# Minibinder variants against a halobacterial IclR regulator

The target is an IclR family transcription regulator from Halobacteria.

Target sequence: MTSEHGDGGPRTLKTVSTASRVLDAVREHDEVGASDLAAALDVSKSTAYIHLRTLEENGFLVQRGDTYRLAFKFTVLGEYVRNRSPLYRYGKSEVDDLAEETNQYTHLVTEEDGFGINLYQVRGDTGIDGEYQTDKIQRRDHLHYTASGKAILAYLPRERVEEILDERGLPARTANTVTDAESLFAELERVRERGYAYNDGEEIDGFRAVGAPVRDADGDVLGSLSVSGPASVMQGDRFEEEMPQRVTQSANVIEVNITMDARANQSV

Starting binder: MTLDEVIRELLRMQPESKSEITKNAALNAMLWLSGRPEGKAKYEELSPKVPKKARERLERLVAEGERAR

Predicted structure:
Amino acid sequence: MTSEHGDGGPRTLKTVSTASRVLDAVREHDEVGASDLAAALDVSKSTAYIHLRTLEENGFLVQRGDTYRLAFKFTVLGEYVRNRSPLYRYGKSEVDDLAEETNQYTHLVTEEDGFGINLYQVRGDTGIDGEYQTDKIQRRDHLHYTASGKAILAYLPRERVEEILDERGLPARTANTVTDAESLFAELERVRERGYAYNDGEEIDGFRAVGAPVRDADGDVLGSLSVSGPASVMQGDRFEEEMPQRVTQSANVIEVNITMDARANQSV
Amino acid sequence: MTLDEVIRELLRMQPESKSEITKNAALNAMLWLSGRPEGKAKYEELSPKVPKKARERLERLVAEGERAR
């Protein structure tokens, strides 16, 4: 096996890259057989079959007749990864409480590889669109059109933000999406000045959100806490005063808990 | 009390209190004592508005935390 990379980087294994593409295809199509996989990846049917069988043998896929789907091994790995996050460990209860208190969708988001990743979310007791929220937790988002993402970007070093924008772009989702870097940096400065971010129909028309950063003991941003809901509910003092105060307060509780955990580990 | 013990007591005031102003004052005290100086001004603004019994407890915890820093 030889790397397909040119000069300048460590060699990688093509078969492992193909296996990753197989897992992506299985996720994309919910389940897939060897013929459809071969067509999707532009490989021979025998190559597709060997990859599917290898991944199944190692517990990443489950065979159902002549098709394959992702295994529950990914659930086990996901729980392990999520539970190691101090953001999740201390943020989960704050998400639960905030969702109950506000009856709004509440999200806990981190940044990885220039994307926002939803670590945990709760609908309030009157949740409205479960399919949308289910899709959101199963994908990575761009950072510039969510309140969570802008709260994170505002507290990252400028060079890191520039790198993210170069790699991921600023795709539009709505007419309100900020799609140029100069405007985004001006917005991020306002976020830093007030301590929280707004999303006013920038991801989805008619939806609004408020997000606050969660920082570690060194002041580095780990992620964000946010609430979102229909503009018909998120308006006036609720959107401009109440939600910013509640979200910021809850984010600060998470920050204190993270700081206390860091101190306990240092004194041992 | 150690600083950590003071901060944990202030954290316990969050679920114990029905008063939003008490919760907010305690939170800003925690932020201040844990290294966020902006919490001090907000704590000082809010603490006189906290009901007397909770305010006395809060003031004692803050005094302990300042000594422990």

All structures and outcomes here are computed predictions, plausible but not checked by experiment.

## 1. E20F

E20, on the binder's helix 2, has no consistent contact with the target. With phenylalanine there, the variant is predicted to bind more weakly, so the starting design remains the template. The model cannot place this variant reliably, which leaves the cause unclear.

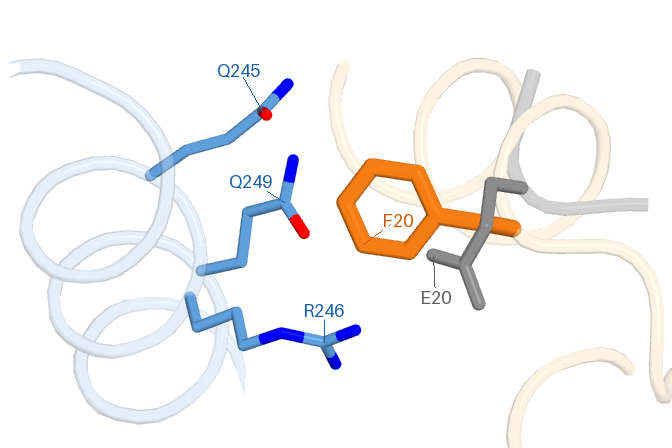
E20F near target Q245, R246 and Q249, with the old side chain gray, the new one orange and target residues blue. Only one of the repeated predictions is pictured each time, with dashes for its possible hydrogen bonds; the description keeps to bonds found in a majority of the models.

## 2. R36A

R36, in the loop after the binder's helix 2, forms a salt bridge with target E255 while lying near the positive target R215. Alanine is predicted to destabilize the complex greatly and is not kept. No dependable binding mode emerges, suggesting that the salt bridge outweighs any repulsion between the arginines.

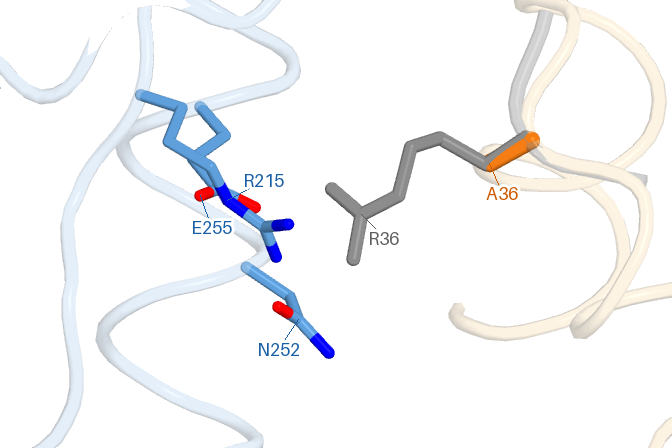
R36A overlaid on the template's pose, with target R215, N252 and E255.

## 3. S34L

Binder S34, near the end of helix 2, only grazes target T259. The leucine variant is predicted to bind much more tightly and becomes the template. L34 rests against target V256, T259 and M260, probably burying a largely nonpolar patch that serine is too small and polar to cover.

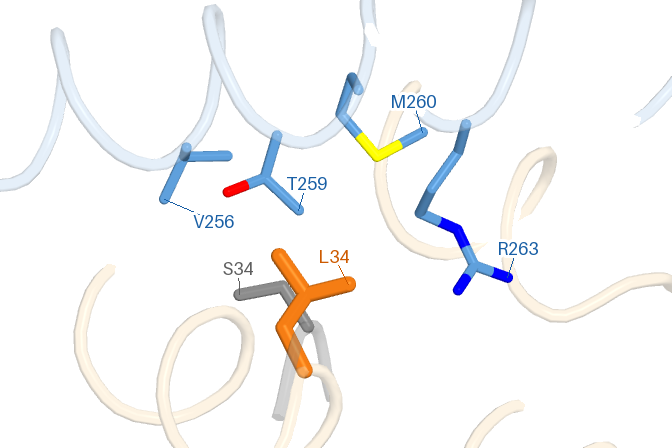
S34L beside target V256, T259, M260 and R263.

## 4. L27S

In the middle of helix 2, binder L27 lies against target Q249, N252 and V253. Serine is predicted to be helpful and is carried forward.

S27 touches target N252 and hydrogen bonds to it. Elsewhere, binder Q14 gains a hydrogen bond to target Q249 and contact with V253, while binder E20 now reaches target R246. The smaller side chain may let this end of the binder settle closer.

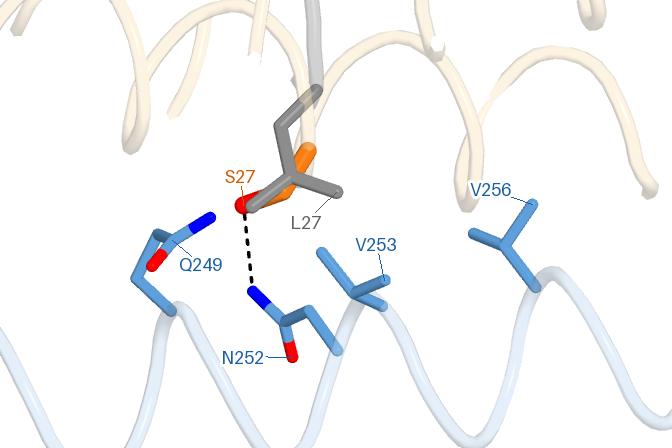
L27S among target Q249, N252, V253 and V256.

## 5. D4A

D4, on the binder's helix 1, touches target M260 and pairs with the charge of target R263. This mutation is predicted to be very harmful, so D4 stays. Alanine hardly reaches M260, and although the backbone of binder L34 picks up a hydrogen bond to R263, that apparently cannot replace the salt bridge.

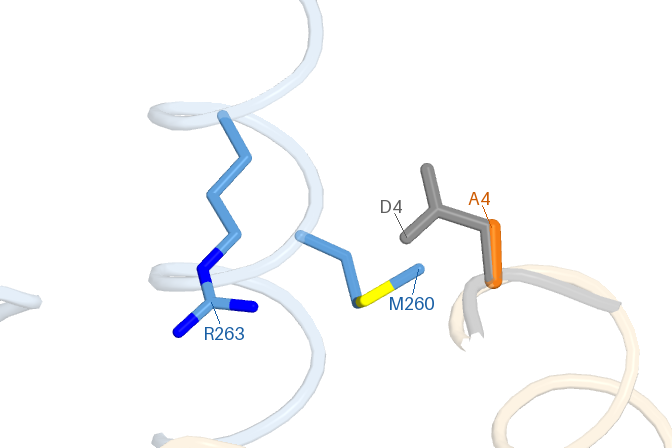
D4A with target M260 and R263.

## 6. R8M

One turn along helix 1, binder R8 just brushes target M260. The methionine variant is predicted to bind much more weakly and is dropped.

M8 finds no lasting contact, and the binder shifts on the target. Binder N24 loses its hydrogen bond to the target Q245 backbone and its contact with Q249, and binder S27 loses its hydrogen bond to target N252. R8 may help position the binder indirectly, though its contacts do not show how.

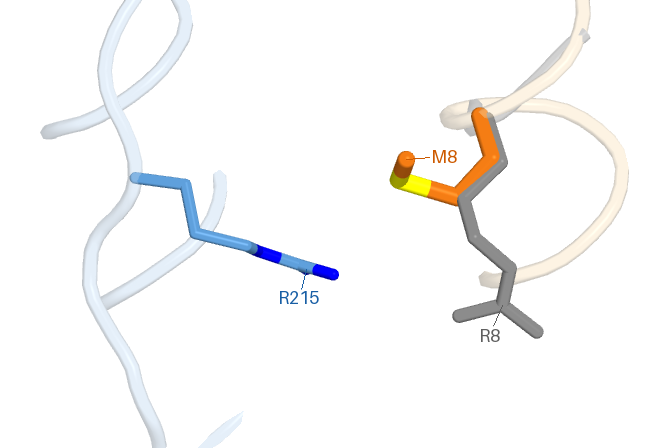
R8M with the template overlaid on the variant's pose, showing target R215.

## 7. R8K

The same binder arginine, lightly touching target M260, now becomes lysine. The swap is predicted to be harmless but offers no gain, so the template keeps R8. K8 lies against M260. Taken with R8M, this suggests that a long, positively charged side chain matters more here than arginine specifically.

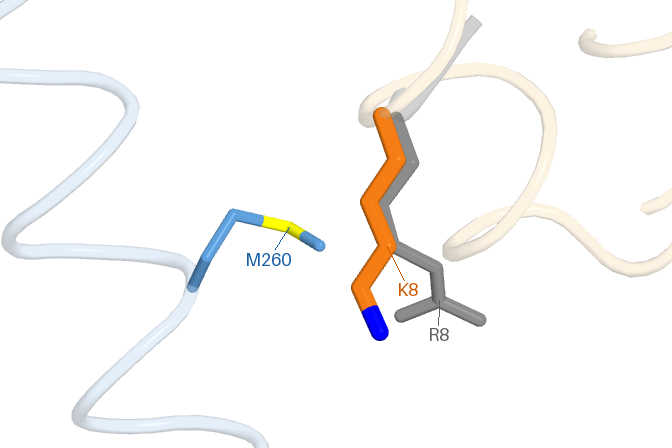
R8K next to target M260.

## 8. I7L/E38D

Binder I7, on helix 1, contacts target M260, while binder E38, on helix 3, forms a salt bridge with target R215. Together these mutations are predicted to destabilize the complex severely, and neither is kept.

L7 and D38 retain those partners, but binder D4 loses contact with M260. Altered branching at position 7 may disturb the fit around that methionine, although the shorter acid at 38 could also be responsible.

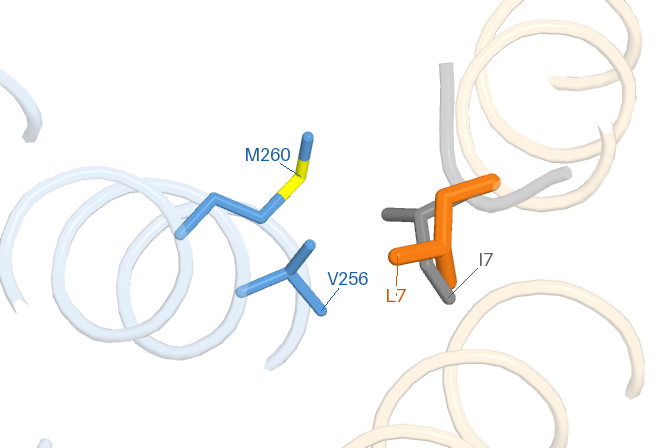
The I7L mutation with target V256 and M260.

## 9. M30A/L31K

Binder M30 and L31, on helix 2, both press against target V256, and L31 also touches N252 and E255. The double mutant is predicted to bind far more weakly, leaving the template unchanged.

The model finds no convincing placement for it. Shrinking one hydrophobic side chain and putting a charge at the next probably spoils the packing around V256, but the two effects cannot be separated.

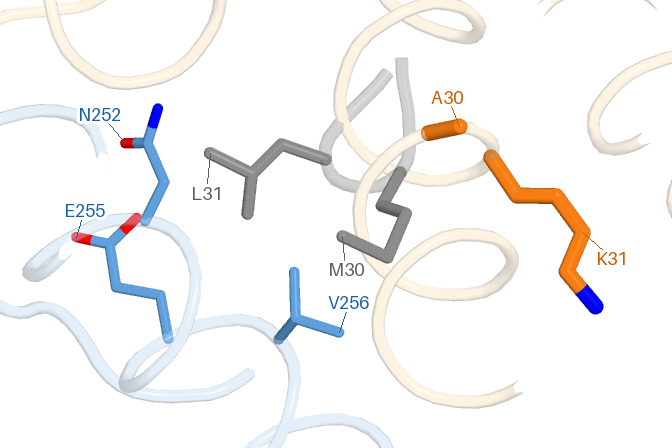
M30A/L31K overlaid on the template's pose, with target N252, E255 and V256.

## 10. E20F

In the current template, binder E20 touches target R246 and forms a salt bridge with it. Phenylalanine is predicted to stabilize the complex and joins the template.

The ring lies across target Q245, R246 and Q249, though binder N24 loses its hydrogen bond to the Q245 backbone. Long polar side chains have methylene groups that an aromatic ring can rest on. The contrast with variant 1 likely reflects the changed background: with S34L and L27S in place, position 20 is within reach of the target.

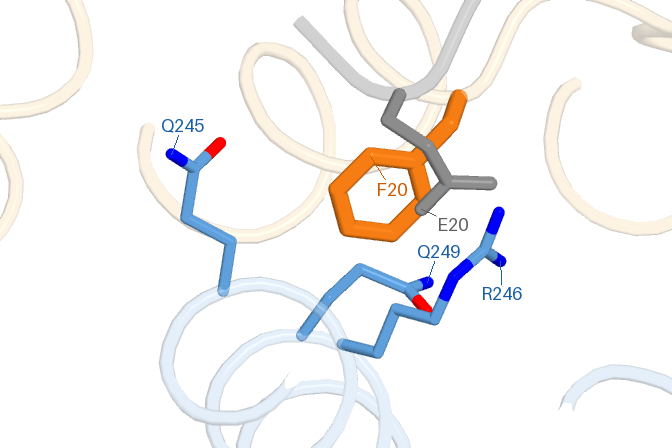
E20F alongside target Q245, R246 and Q249.

## 11. I7V

Binder I7 sits against target M260, and valine shortens it by one carbon. This is predicted to be very harmful, so isoleucine stays. The variant has no reliable docked position to inspect, but the result suggests that this site needs isoleucine's reach and, given variant 8, perhaps its exact shape.

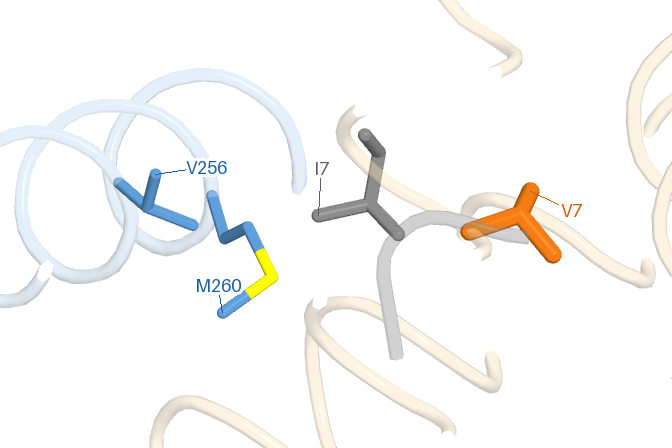
I7V near target V256 and M260.

## 12. R36A

Binder R36 now hydrogen bonds to the backbone of target D216, besides pairing with E255 and lying near R215. The alanine variant is again predicted to bind much more weakly and is discarded.

A36 makes no persistent contact, and binder S27 loses both its hydrogen bond and its packing with target N252. The arginine seems to be an anchor that also holds helix 2 in place.

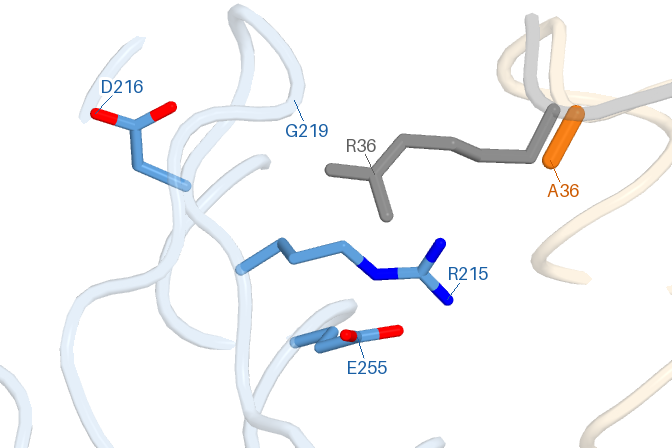
R36A with target R215, D216, G219 and E255.

## 13. N24T/S27V

On helix 2, binder N24 touches target Q249, and binder S27 contacts and hydrogen bonds to target N252. With both mutations, the design is predicted to bind more tightly, making it the new template.

T24 keeps the Q249 contact, while V27 gives up the hydrogen bond and fits against target N252 and V253. Valine may add nonpolar contact without the bulk of the original leucine, though neither mutation can be credited alone.

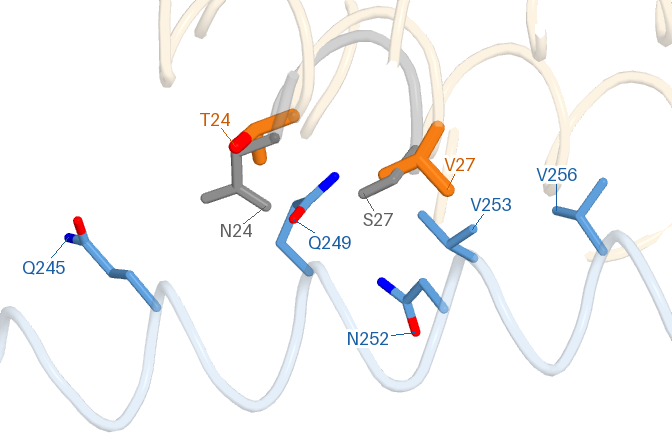
N24T/S27V facing target Q245, Q249, N252, V253 and V256.

## 14. M30E/R36K

Binder M30 leans on target V256, and binder R36 pairs with target E255 near R215. The combination is predicted to be harmful and is not adopted.

E30 still touches V256, but K36 has no regular partner, and the salt bridge from binder E38 to target R215 disappears. A carboxylate probably suits the valine poorly, and lysine may lack arginine's reach. Either could account for the loss.

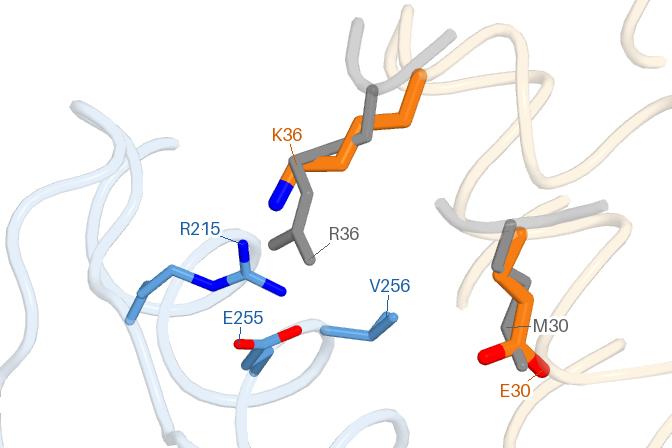
M30E/R36K with target R215, E255 and V256.

## 15. F20Q

Binder F20 spans target Q245, R246 and Q249. Glutamine in its place is predicted to destabilize the complex strongly, so F20 remains.

Q20 only skims R246. Binder T24 gains a hydrogen bond to Q249, but binder L11 loses contact with target N257, and binder K23 loses its salt bridge to target E101. The broad ring apparently seats the binder in a way that a flexible amide cannot.

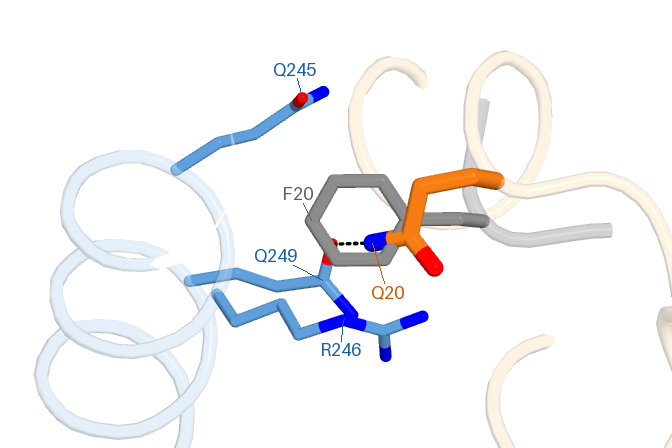
F20Q near target Q245, R246 and Q249.

## 16. T24L

Binder T24 rests against target Q249. The leucine variant is predicted to bind about as tightly, and the template keeps threonine. L24 makes the same contact, so this position seems tolerant. Binder E38 loses its salt bridge to target R215, hinting that this pair is not essential.

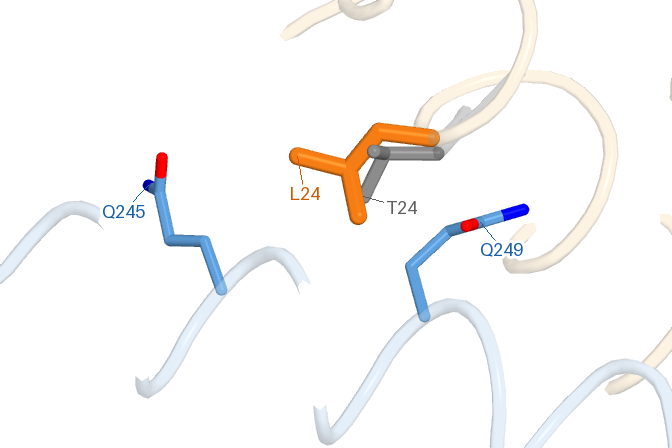
T24L beside target Q245 and Q249.

## 17. L31M

Binder L31 contacts target N252 and V256. Methionine is predicted to destabilize the complex, so leucine stays. M31 touches only N252, and the salt bridge between binder E38 and target R215 is lost again. Since variant 16 tolerates that loss, reduced coverage of V256 is the likelier cause.

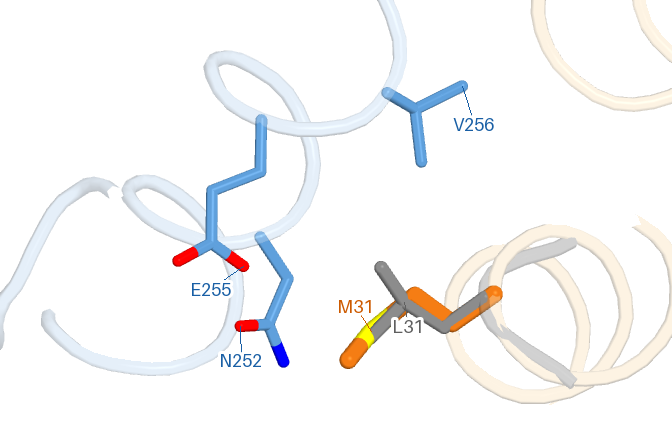
L31M with target N252, E255 and V256.

## The final design and what the target favors

The best design is variant 13, which carries E20F/N24T/L27V/S34L relative to the start and is predicted to bind much more tightly than that design.

Final binder: MTLDEVIRELLRMQPESKSFITKTAAVNAMLWLLGRPEGKAKYEELSPKVPKKARERLERLVAEGERAR

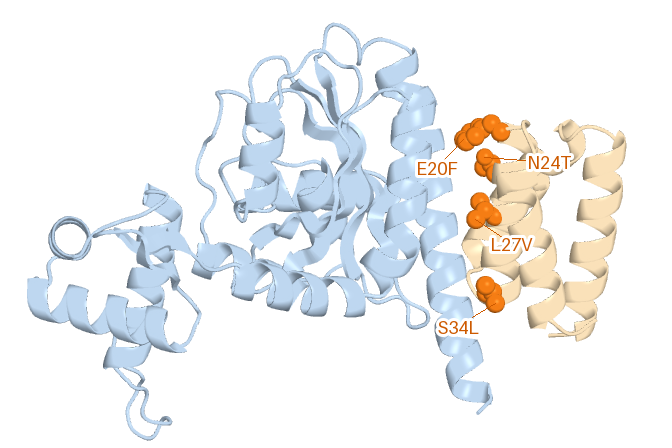
The final complex, with the target pale blue, the binder pale orange and side chains that differ from the start as orange spheres.

The predictions favor a binder that covers the nonpolar patch around target V256 and M260 with well-fitted hydrophobic side chains, here I7, L11, M30, L31 and L34. Leucine at 34 gives a large predicted gain. Further along the target helix, the model prefers a compact residue at binder position 27, facing target N252 and V253, and phenylalanine at 20, over target Q245, R246 and Q249, provided the binder sits close enough. Binder position 24 accepts threonine or leucine.

Around this core, the predictions favor charged anchors: binder D4 for target R263, binder R36 for target E255, and arginine or lysine at binder position 8. Binder Q14, K23 and E38 add polar contacts with target Q249, E101 and R215 respectively, though none is mutated alone.

The model argues against removing the charges at binder positions 4, 8 or 36, shortening I7, replacing L31 with methionine, or trading a seated F20 for glutamine. New charges beside target V256 also look unfavorable, although that evidence comes only from double mutants.